Student: The target is a bacterial CoA-binding domain-containing protein, possibly just one domain of it: MKEYTLVMGASENVQRYSNMAVRKLLNYNHKVKAFGNREGEINSVAITKDLIPYTDIDTITLYLNPTNQKPFYDYILGLNPRRVIFNPGTENRELQGKLKNAGIEYEEACTLVLLSINKY

The starting binder is a nanobody: QVQLQESGGGLVQPGGSLRLSCAASGDVSSIIFMGWYRQSPGKQRELVATILRSGVTYHVYSVKGRFTISRENAKNAWYLQMNSLKPEDTGVYYCHAEDINLRDSWGQGTQVTVSS

Folding the sequences together gives this model.
């Protein structure tokens, strides 16, 4: 069963929206994995630099700009989530086209807002 | 603790305009979300618009193009300009803030009534 949210672009810096997203997802009882460019930890969720081949990701929420998304296209497609969320500043028509071709849903939305309005 | 005070509600005809204001006081330095929710009769409180500390804004689809959220950092204030008002916009509007520790603060609400 796919239950996890993968936060891509996670950071230990509490001022970053990706950090708030991990913490808010946990507060709303969502299961969270975190990927970023530096290893670390947010509220007991490890941030890994490794491209772990998870089998249980429901949602990928992106906190990477389009340039920084490019190395991860195959990884994102290979995780085969139900959906990918493009947070503000991460919108990427090239990746969206690949997601559409693979039958993976996507939306342009702020994860923090979706949680606040109970639409996550 | 953050205290929020709204102003600017009232009775207006369809097609009219109102400007809501929210002033924040107390521990305002940690506020990340500044926004407005509304509650229509018989419905749950719903987000109308929010502006993040980064300047990113969100407006719910039903108000997009008609309402505009803005903020004035020097005054710790944010505003909702409400144009082209419709009867379905009627409700109690609440000023809202969420801080970096995910704590919510709410105003007491101001009535907006759009009726002939």
């Amino acid at each position: 069963m796919k239950e996890y949210t993968l936060v891509m672009g996670a950071s230990e810096n509490v001022q970053r929206y990706s950090n708030m997203a991990v913490r808010k997802l946990l507060n709303y009882n969502h299961k969270v994995k975190a990927f970023g460019n530096r290893e670390g930890e947010i509220n007991s969720v490890a941030i890994t630099k490794d491209l772990i081949p998870y089998t249980d990701i429901d949602t990928i929420t992106l906190y990477l700009n389009p340039t920084n998304q490019k190395p991860f296209y195959d990884y994102i497609l290979g995780l085969n989530p139900r959906r990918v969320i493009f947070n503000p500043g991460t919108e990427n028509r090239e990746l969206q086209g690949k997601l559409k071709n693979a039958g993976i849903e996507y939306e342009e939305a702020c994860t923090l807002v979706l949680l606040s309005i109970n639409k996550y | 603790q953050v205290q929020l005070q709204e102003s600017g509600g009232g009775l207006v005809q369809p097609g009219g305009s109102l400007r809501l204001s929210c002033a924040a006081s107390g521990d305002v330095s940690s506020i990340i979300f500044m926004g407005w929710y509304r509650q229509s009769p018989g419905k749950q409180r719903e987000l109308v618009a929010t502006i993040l500390r980064s300047g990113v804004t969100y407006h719910v689809y039903s108000v997009k193009g008609r309402f505009t959220i803005s903020r004035e950092n020097a005054k710790n204030a944010w505003y909702l300009q409400m144009n082209s008002l419709k009867p379905e916009d009627t409700g109690v509007y609440y000023c809202h803030a969420e801080d970096i520790n995910l704590r919510d603060s709410w105003g007491q609400g101001t009535q907006v009534t759009v009726s002939s």

Where does it sit?

Tutor: On a mostly helical site that includes the target's Tyr17, Met20, Arg23, Lys24, Leu112 and Val113, with loop residues such as Gln15 and Pro88. Numbering runs sequentially along each chain, without an antibody scheme. All structures and binding effects here are computed, not measured.

Student: The first candidate is Thr50Met, in the nanobody's CDR2. The threonine only grazes target Val113. What happens?

Tutor: Computed binding stays about level. Methionine rests against target Val113 and Ser116, but the added contact brings no clear gain. The starting design remains the template, the best so far, on which each mutation is made.

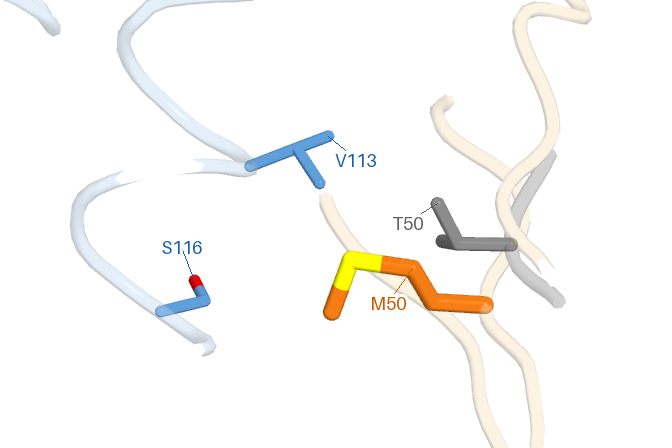
Thr50Met, with the old side chain gray, the new one orange, and target Val113 and Ser116 blue. Here and below, any dashes link polar atoms that lie close in one sampled model; a bond that most other predictions lack is treated as absent in the text.

Student: In CDR1, Phe33 lies against target Leu112. What about Phe33Val?

Tutor: That is expected to reduce affinity. Valine only brushes target Met20 and Leu112, and is probably too short to fill the space. Binder Arg53 gains a backbone hydrogen bond with target Tyr17, apparently without making up the loss.

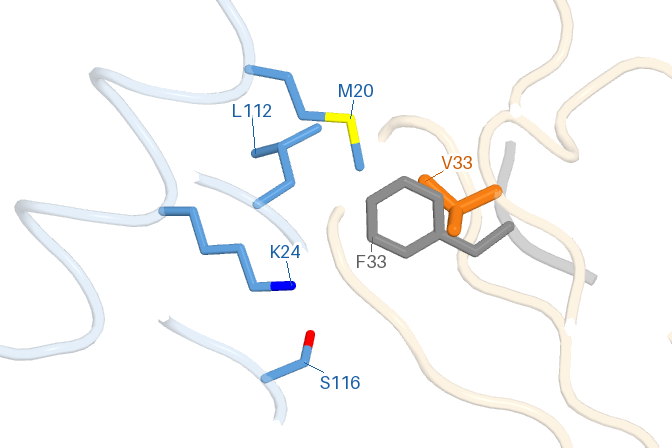
Phe33Val with target Met20, Lys24, Leu112 and Ser116.

Student: Its neighbour Ile32 touches target Tyr17 and Met20. How does Ile32Tyr fare?

Tutor: Computed binding goes up, and this becomes the template. Tyrosine keeps both contacts and reaches target Leu112, so its ring likely covers more of this hydrophobic patch. Meanwhile, binder Phe33 shifts from target Leu112 to Val113 and Ser116, and binder Ile100 trades target Val14 for Met20.

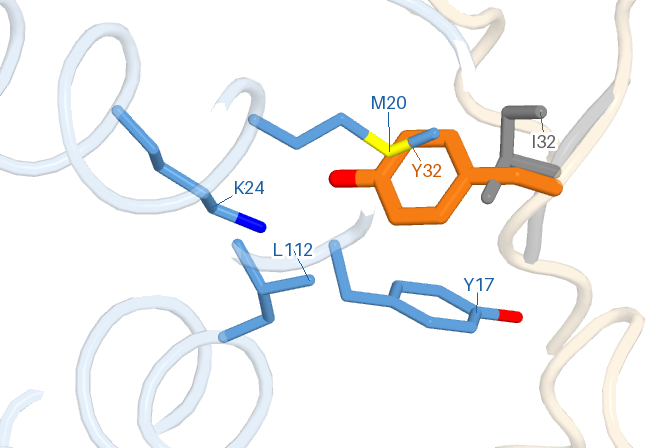
Ile32Tyr with target Tyr17, Met20, Lys24 and Leu112.

Student: With Phe33 now against target Val113 and Ser116, what does Phe33Glu do?

Tutor: It is predicted to diminish binding, even though glutamate forms a salt bridge with target Lys24 and a hydrogen bond to Ser116. These may not repay the lost packing and the cost of stripping water from a charge.

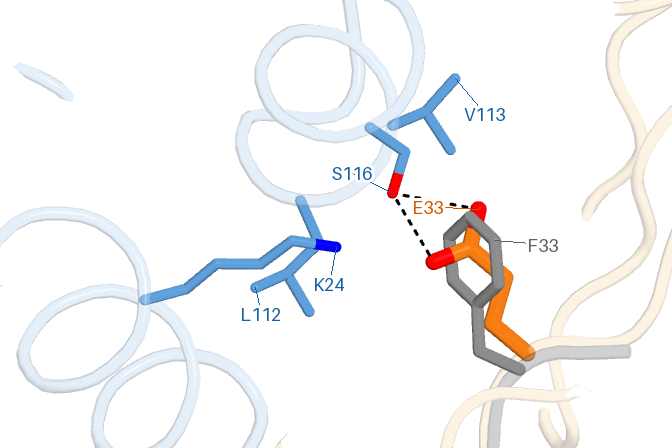
Phe33Glu with target Lys24, Leu112, Val113 and Ser116.

Student: In CDR3, Leu102 leans on target Arg23 and Lys24. And Leu102Arg?

Tutor: Computed binding goes down sharply, and the nanobody can no longer be placed reliably. Leucine can lie along the carbon stems of those basic residues, whereas another positive charge is plausibly repelled.

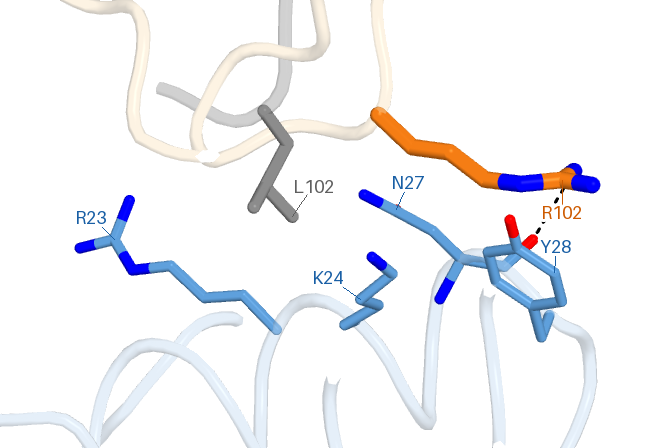
Leu102Arg with target Arg23, Lys24, Asn27 and Tyr28.

Student: Ser54, in CDR2, touches target Tyr17 and shares a backbone hydrogen bond with it. What comes of Ser54Asp?

Tutor: This mutation is expected to enhance affinity, and it joins Ile32Tyr in the template. Aspartate preserves both interactions and adds a hydrogen bond to the same tyrosine. That bond may help, as may a negative charge near target Arg16.

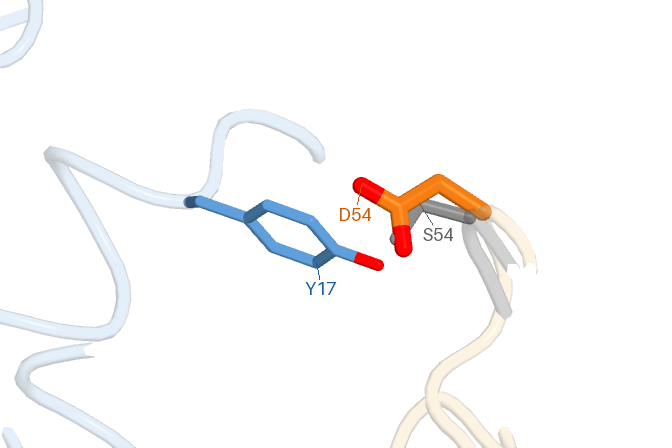
Ser54Asp beside target Tyr17.

Student: Tyr58, also in CDR2, currently contacts target Val113 and Ile117. How about Tyr58Leu?

Tutor: Computed binding goes down. Leucine holds on to target Val113 but loses Ile117, suggesting that a broad ring covers this helical surface better than a branched chain.

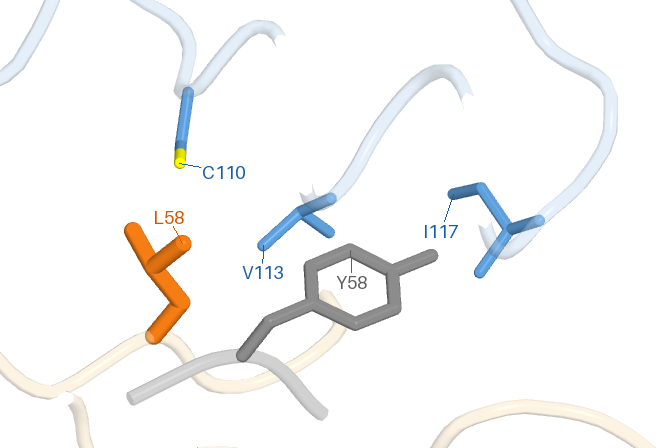
Tyr58Leu with target Cys110, Val113 and Ile117.

Student: Asp54Lys replaces the aspartate that touches and hydrogen-bonds to target Tyr17. What is the prediction?

Tutor: It is expected to reduce affinity. Lysine retains the packing and the backbone bond, but drops the additional hydrogen bond and puts a positive charge close to target Arg16, which probably repels it.

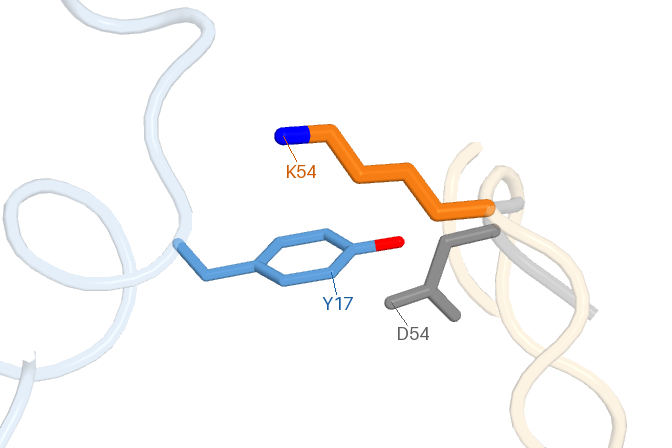
Asp54Lys beside target Tyr17.

Student: Val56, in CDR2, meets target Pro88. What follows from Val56Ser?

Tutor: The swap is predicted to diminish binding. Serine makes no lasting contact with the target, likely being too small and polar to settle against proline's nonpolar ring.

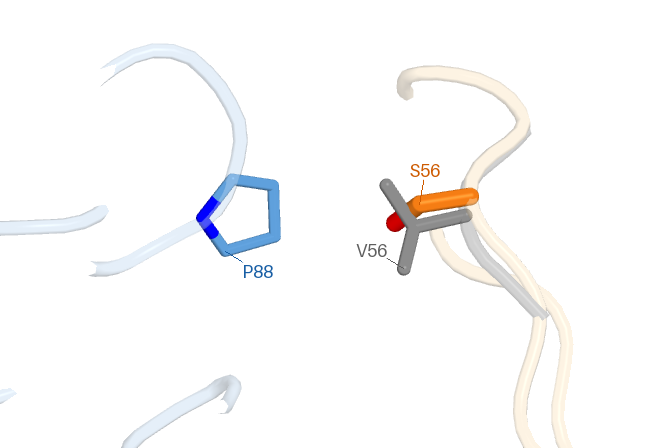
Val56Ser beside target Pro88.

Student: Back at Asp54, with its packing and hydrogen bonds to target Tyr17, what does Asp54Thr do?

Tutor: Computed binding goes down a long way. Threonine still touches the tyrosine but loses the hydrogen bonds, and binder Arg53 loses its bond to target Gln15. Branching next to the backbone may distort this turn of CDR2.

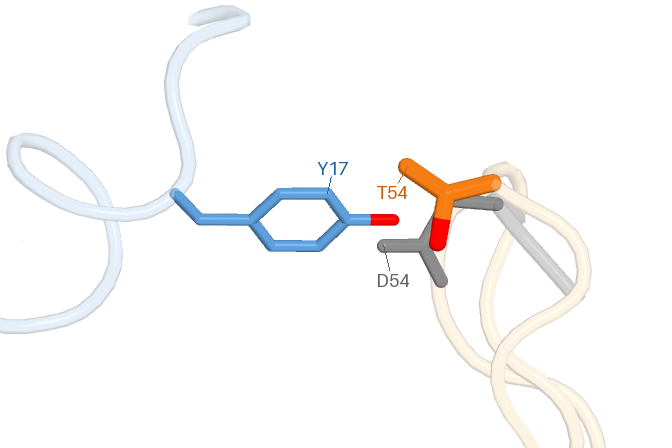
Asp54Thr beside target Tyr17.

Student: Leu52, in the same loop, also rests on target Tyr17. What about Leu52Val?

Tutor: It is expected to reduce affinity greatly. Valine still touches that tyrosine, so the contacts alone don't explain the drop. Perhaps the shorter side chain fits less snugly.

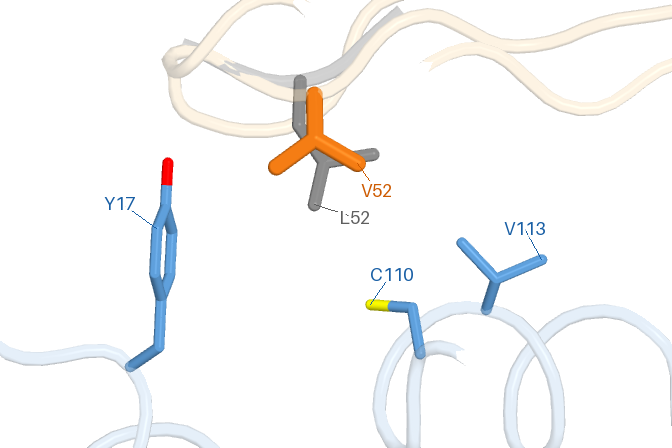
Leu52Val with target Tyr17, Cys110 and Val113.

Student: In CDR3, Ile100 lies against target Met20 and has a backbone hydrogen bond with target Arg23. How does Ile100Asn do?

Tutor: Computed binding goes down steeply. The backbone bond survives, but the contact with target Met20 disappears. A polar amide is probably a poor substitute for isoleucine's hydrophobic surface.

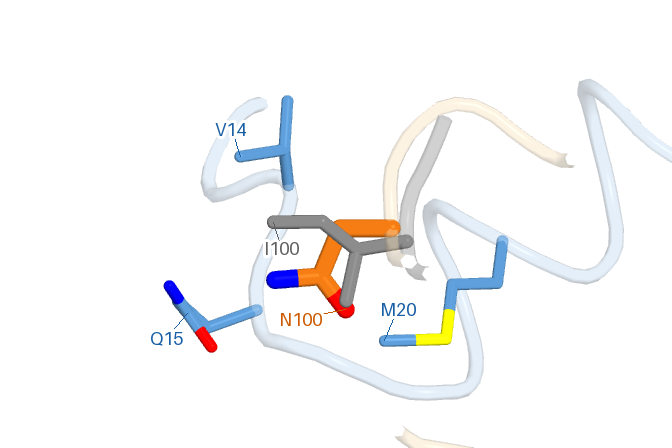
Ile100Asn with target Val14, Gln15 and Met20.

Student: And Ile100Gln, starting from those same contacts with target Met20 and Arg23?

Tutor: This too is predicted to diminish binding severely. Glutamine keeps both interactions, though binder Arg53 loses its hydrogen bond to target Gln15. Taken together, the two amides suggest that reaching the methionine is not enough, and that nonpolar character or shape matters.

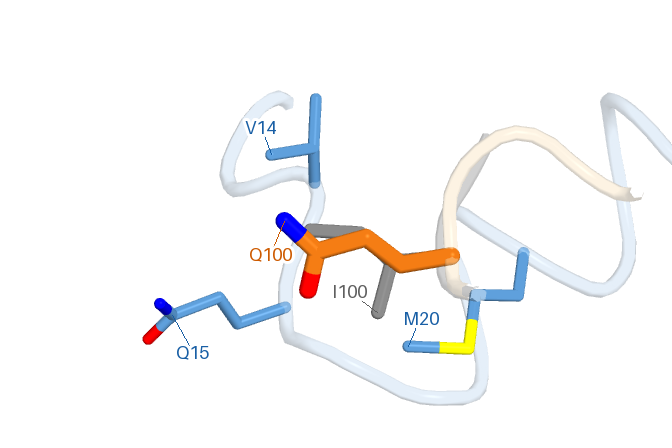
Ile100Gln with target Val14, Gln15 and Met20.

Student: The template still has Phe33 against target Val113 and Ser116. What happens with Phe33Met?

Tutor: It is predicted to boost binding, so the template now carries it alongside Ile32Tyr and Ser54Asp. Methionine nestles against target Leu112 and Val113, and binder Thr50 gains firmer contact with that valine. A flexible nonpolar chain seems to fit here better than a rigid ring, a short branch or a charge.

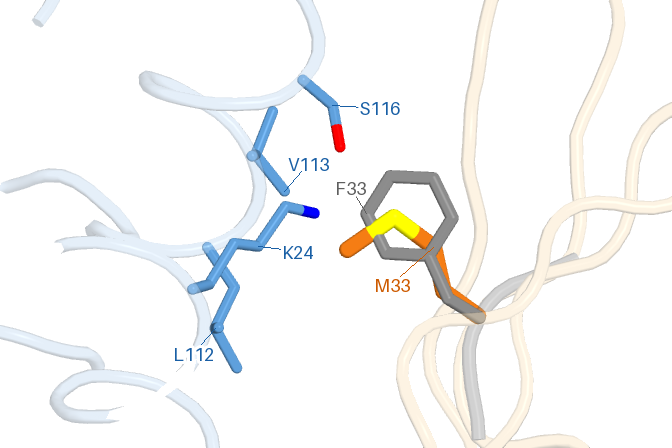
Phe33Met with target Lys24, Leu112, Val113 and Ser116.

Student: In this template, Asp54 shows just the packing and the backbone hydrogen bond with target Tyr17. What does Asp54Trp give?

Tutor: Computed binding goes down heavily. Tryptophan touches the tyrosine but loses the backbone bond, perhaps because its bulk displaces the loop. Threonine also loses that bond and fares similarly, which points to its importance.

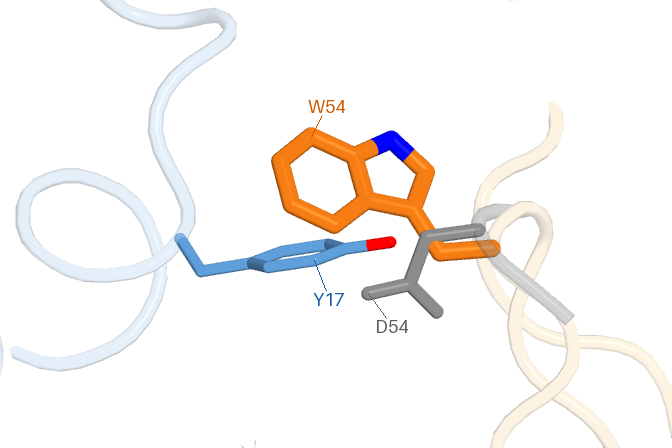
Asp54Trp beside target Tyr17.

Student: Binder Tyr58 now contacts only Val113 on the target. How about Tyr58His?

Tutor: Expected affinity hardly moves, and the template keeps tyrosine. Histidine maintains the contact with target Val113, although binder Thr50 loses its own. Given the leucine result, a flat ring may be what counts.

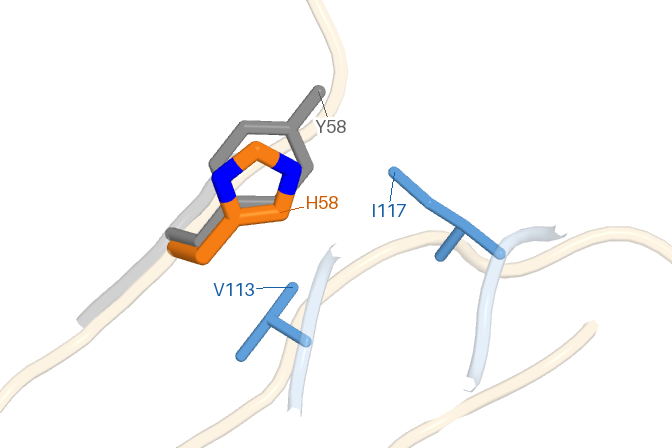
Tyr58His with target Val113 and Ile117.

Student: Binder Tyr32 touches target Tyr17, Met20 and Leu112, and now hydrogen-bonds to target Lys24. What about Tyr32Asp?

Tutor: That candidate is predicted to diminish binding drastically. No dependable arrangement of the complex emerges, so there are no new contacts to read. Presumably a short, charged side chain cannot replace the ring on this hydrophobic patch.

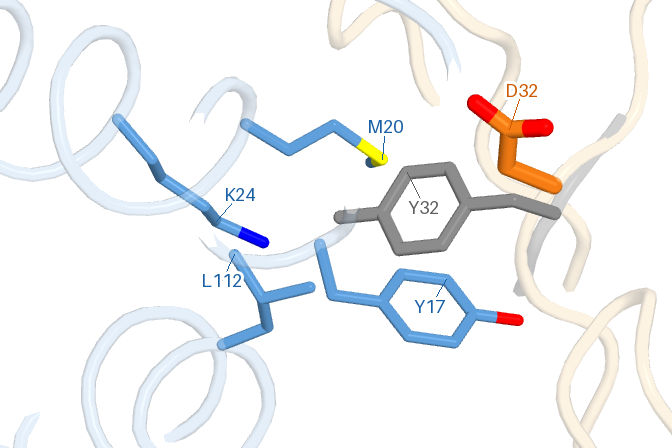
Tyr32Asp with target Tyr17, Met20, Lys24 and Leu112.

Student: Glu98, in CDR3, forms a salt bridge with target Lys24. What does Glu98Gln change?

Tutor: It is expected to reduce affinity. Glutamine still hydrogen-bonds to the lysine and is nearly the same size, so the missing charge attraction is the likely cause.

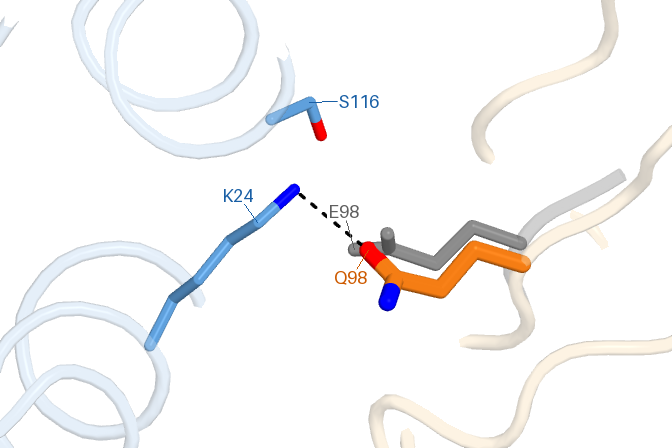
Glu98Gln with target Lys24 and Ser116.

Student: Binder Thr50 sits against target Val113. How does Thr50Ser fare?

Tutor: Computed binding is essentially unchanged, and the template stays as it is. Serine only skims the valine. As with methionine here, the extent of this contact seems to matter little.

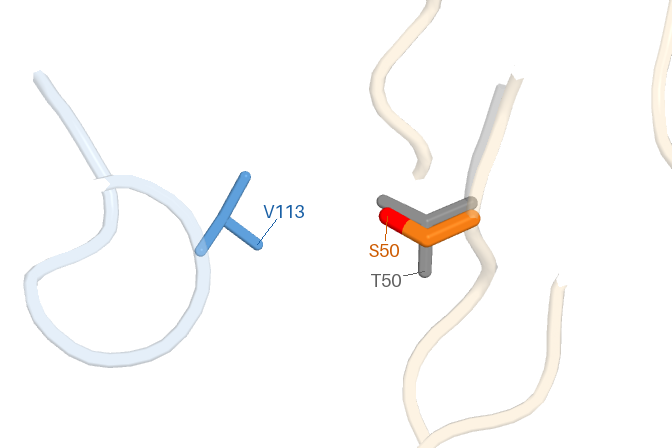
Thr50Ser beside target Val113.

Student: Which candidate is best overall?

Tutor: Ile32Tyr/Phe33Met/Ser54Asp, which is predicted to boost binding greatly over the start and has a confidently modelled interface. Its sequence is: QVQLQESGGGLVQPGGSLRLSCAASGDVSSIYMMGWYRQSPGKQRELVATILRDGVTYHVYSVKGRFTISRENAKNAWYLQMNSLKPEDTGVYYCHAEDINLRDSWGQGTQVTVSS

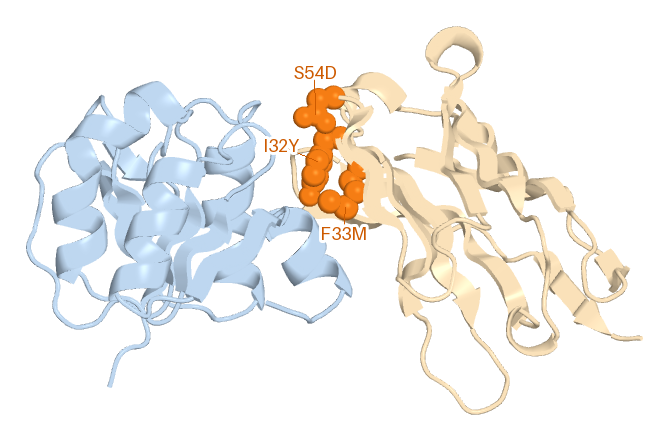
The final complex, with the target pale blue, the binder pale orange and the Ile32Tyr/Phe33Met/Ser54Asp side chains as orange spheres.

Student: So what does this target want from a binder?

Tutor: The predictions favor a well-filled hydrophobic centre. In CDR1, that means an aromatic Tyr32 across target Tyr17, Met20 and Leu112, and a flexible Met33 against target Leu112 and Val113. Nonpolar side chains surround them: binder Leu52 on target Tyr17, Val56 on target Pro88, Ile100 on target Met20, and Leu102 along target Arg23 and Lys24. A ring is preferred at binder position 58, while position 50 tolerates serine, threonine or methionine.

They also favor negative charge in particular places: binder Glu98 opposite target Lys24, and binder Asp54 with its backbone hydrogen bond to target Tyr17 intact. On the binder, they argue against positive charge at 54 or 102, threonine or tryptophan at 54, acids at 32 or 33, shortening 33 or 52 to valine, and polar replacements at 56 or 100.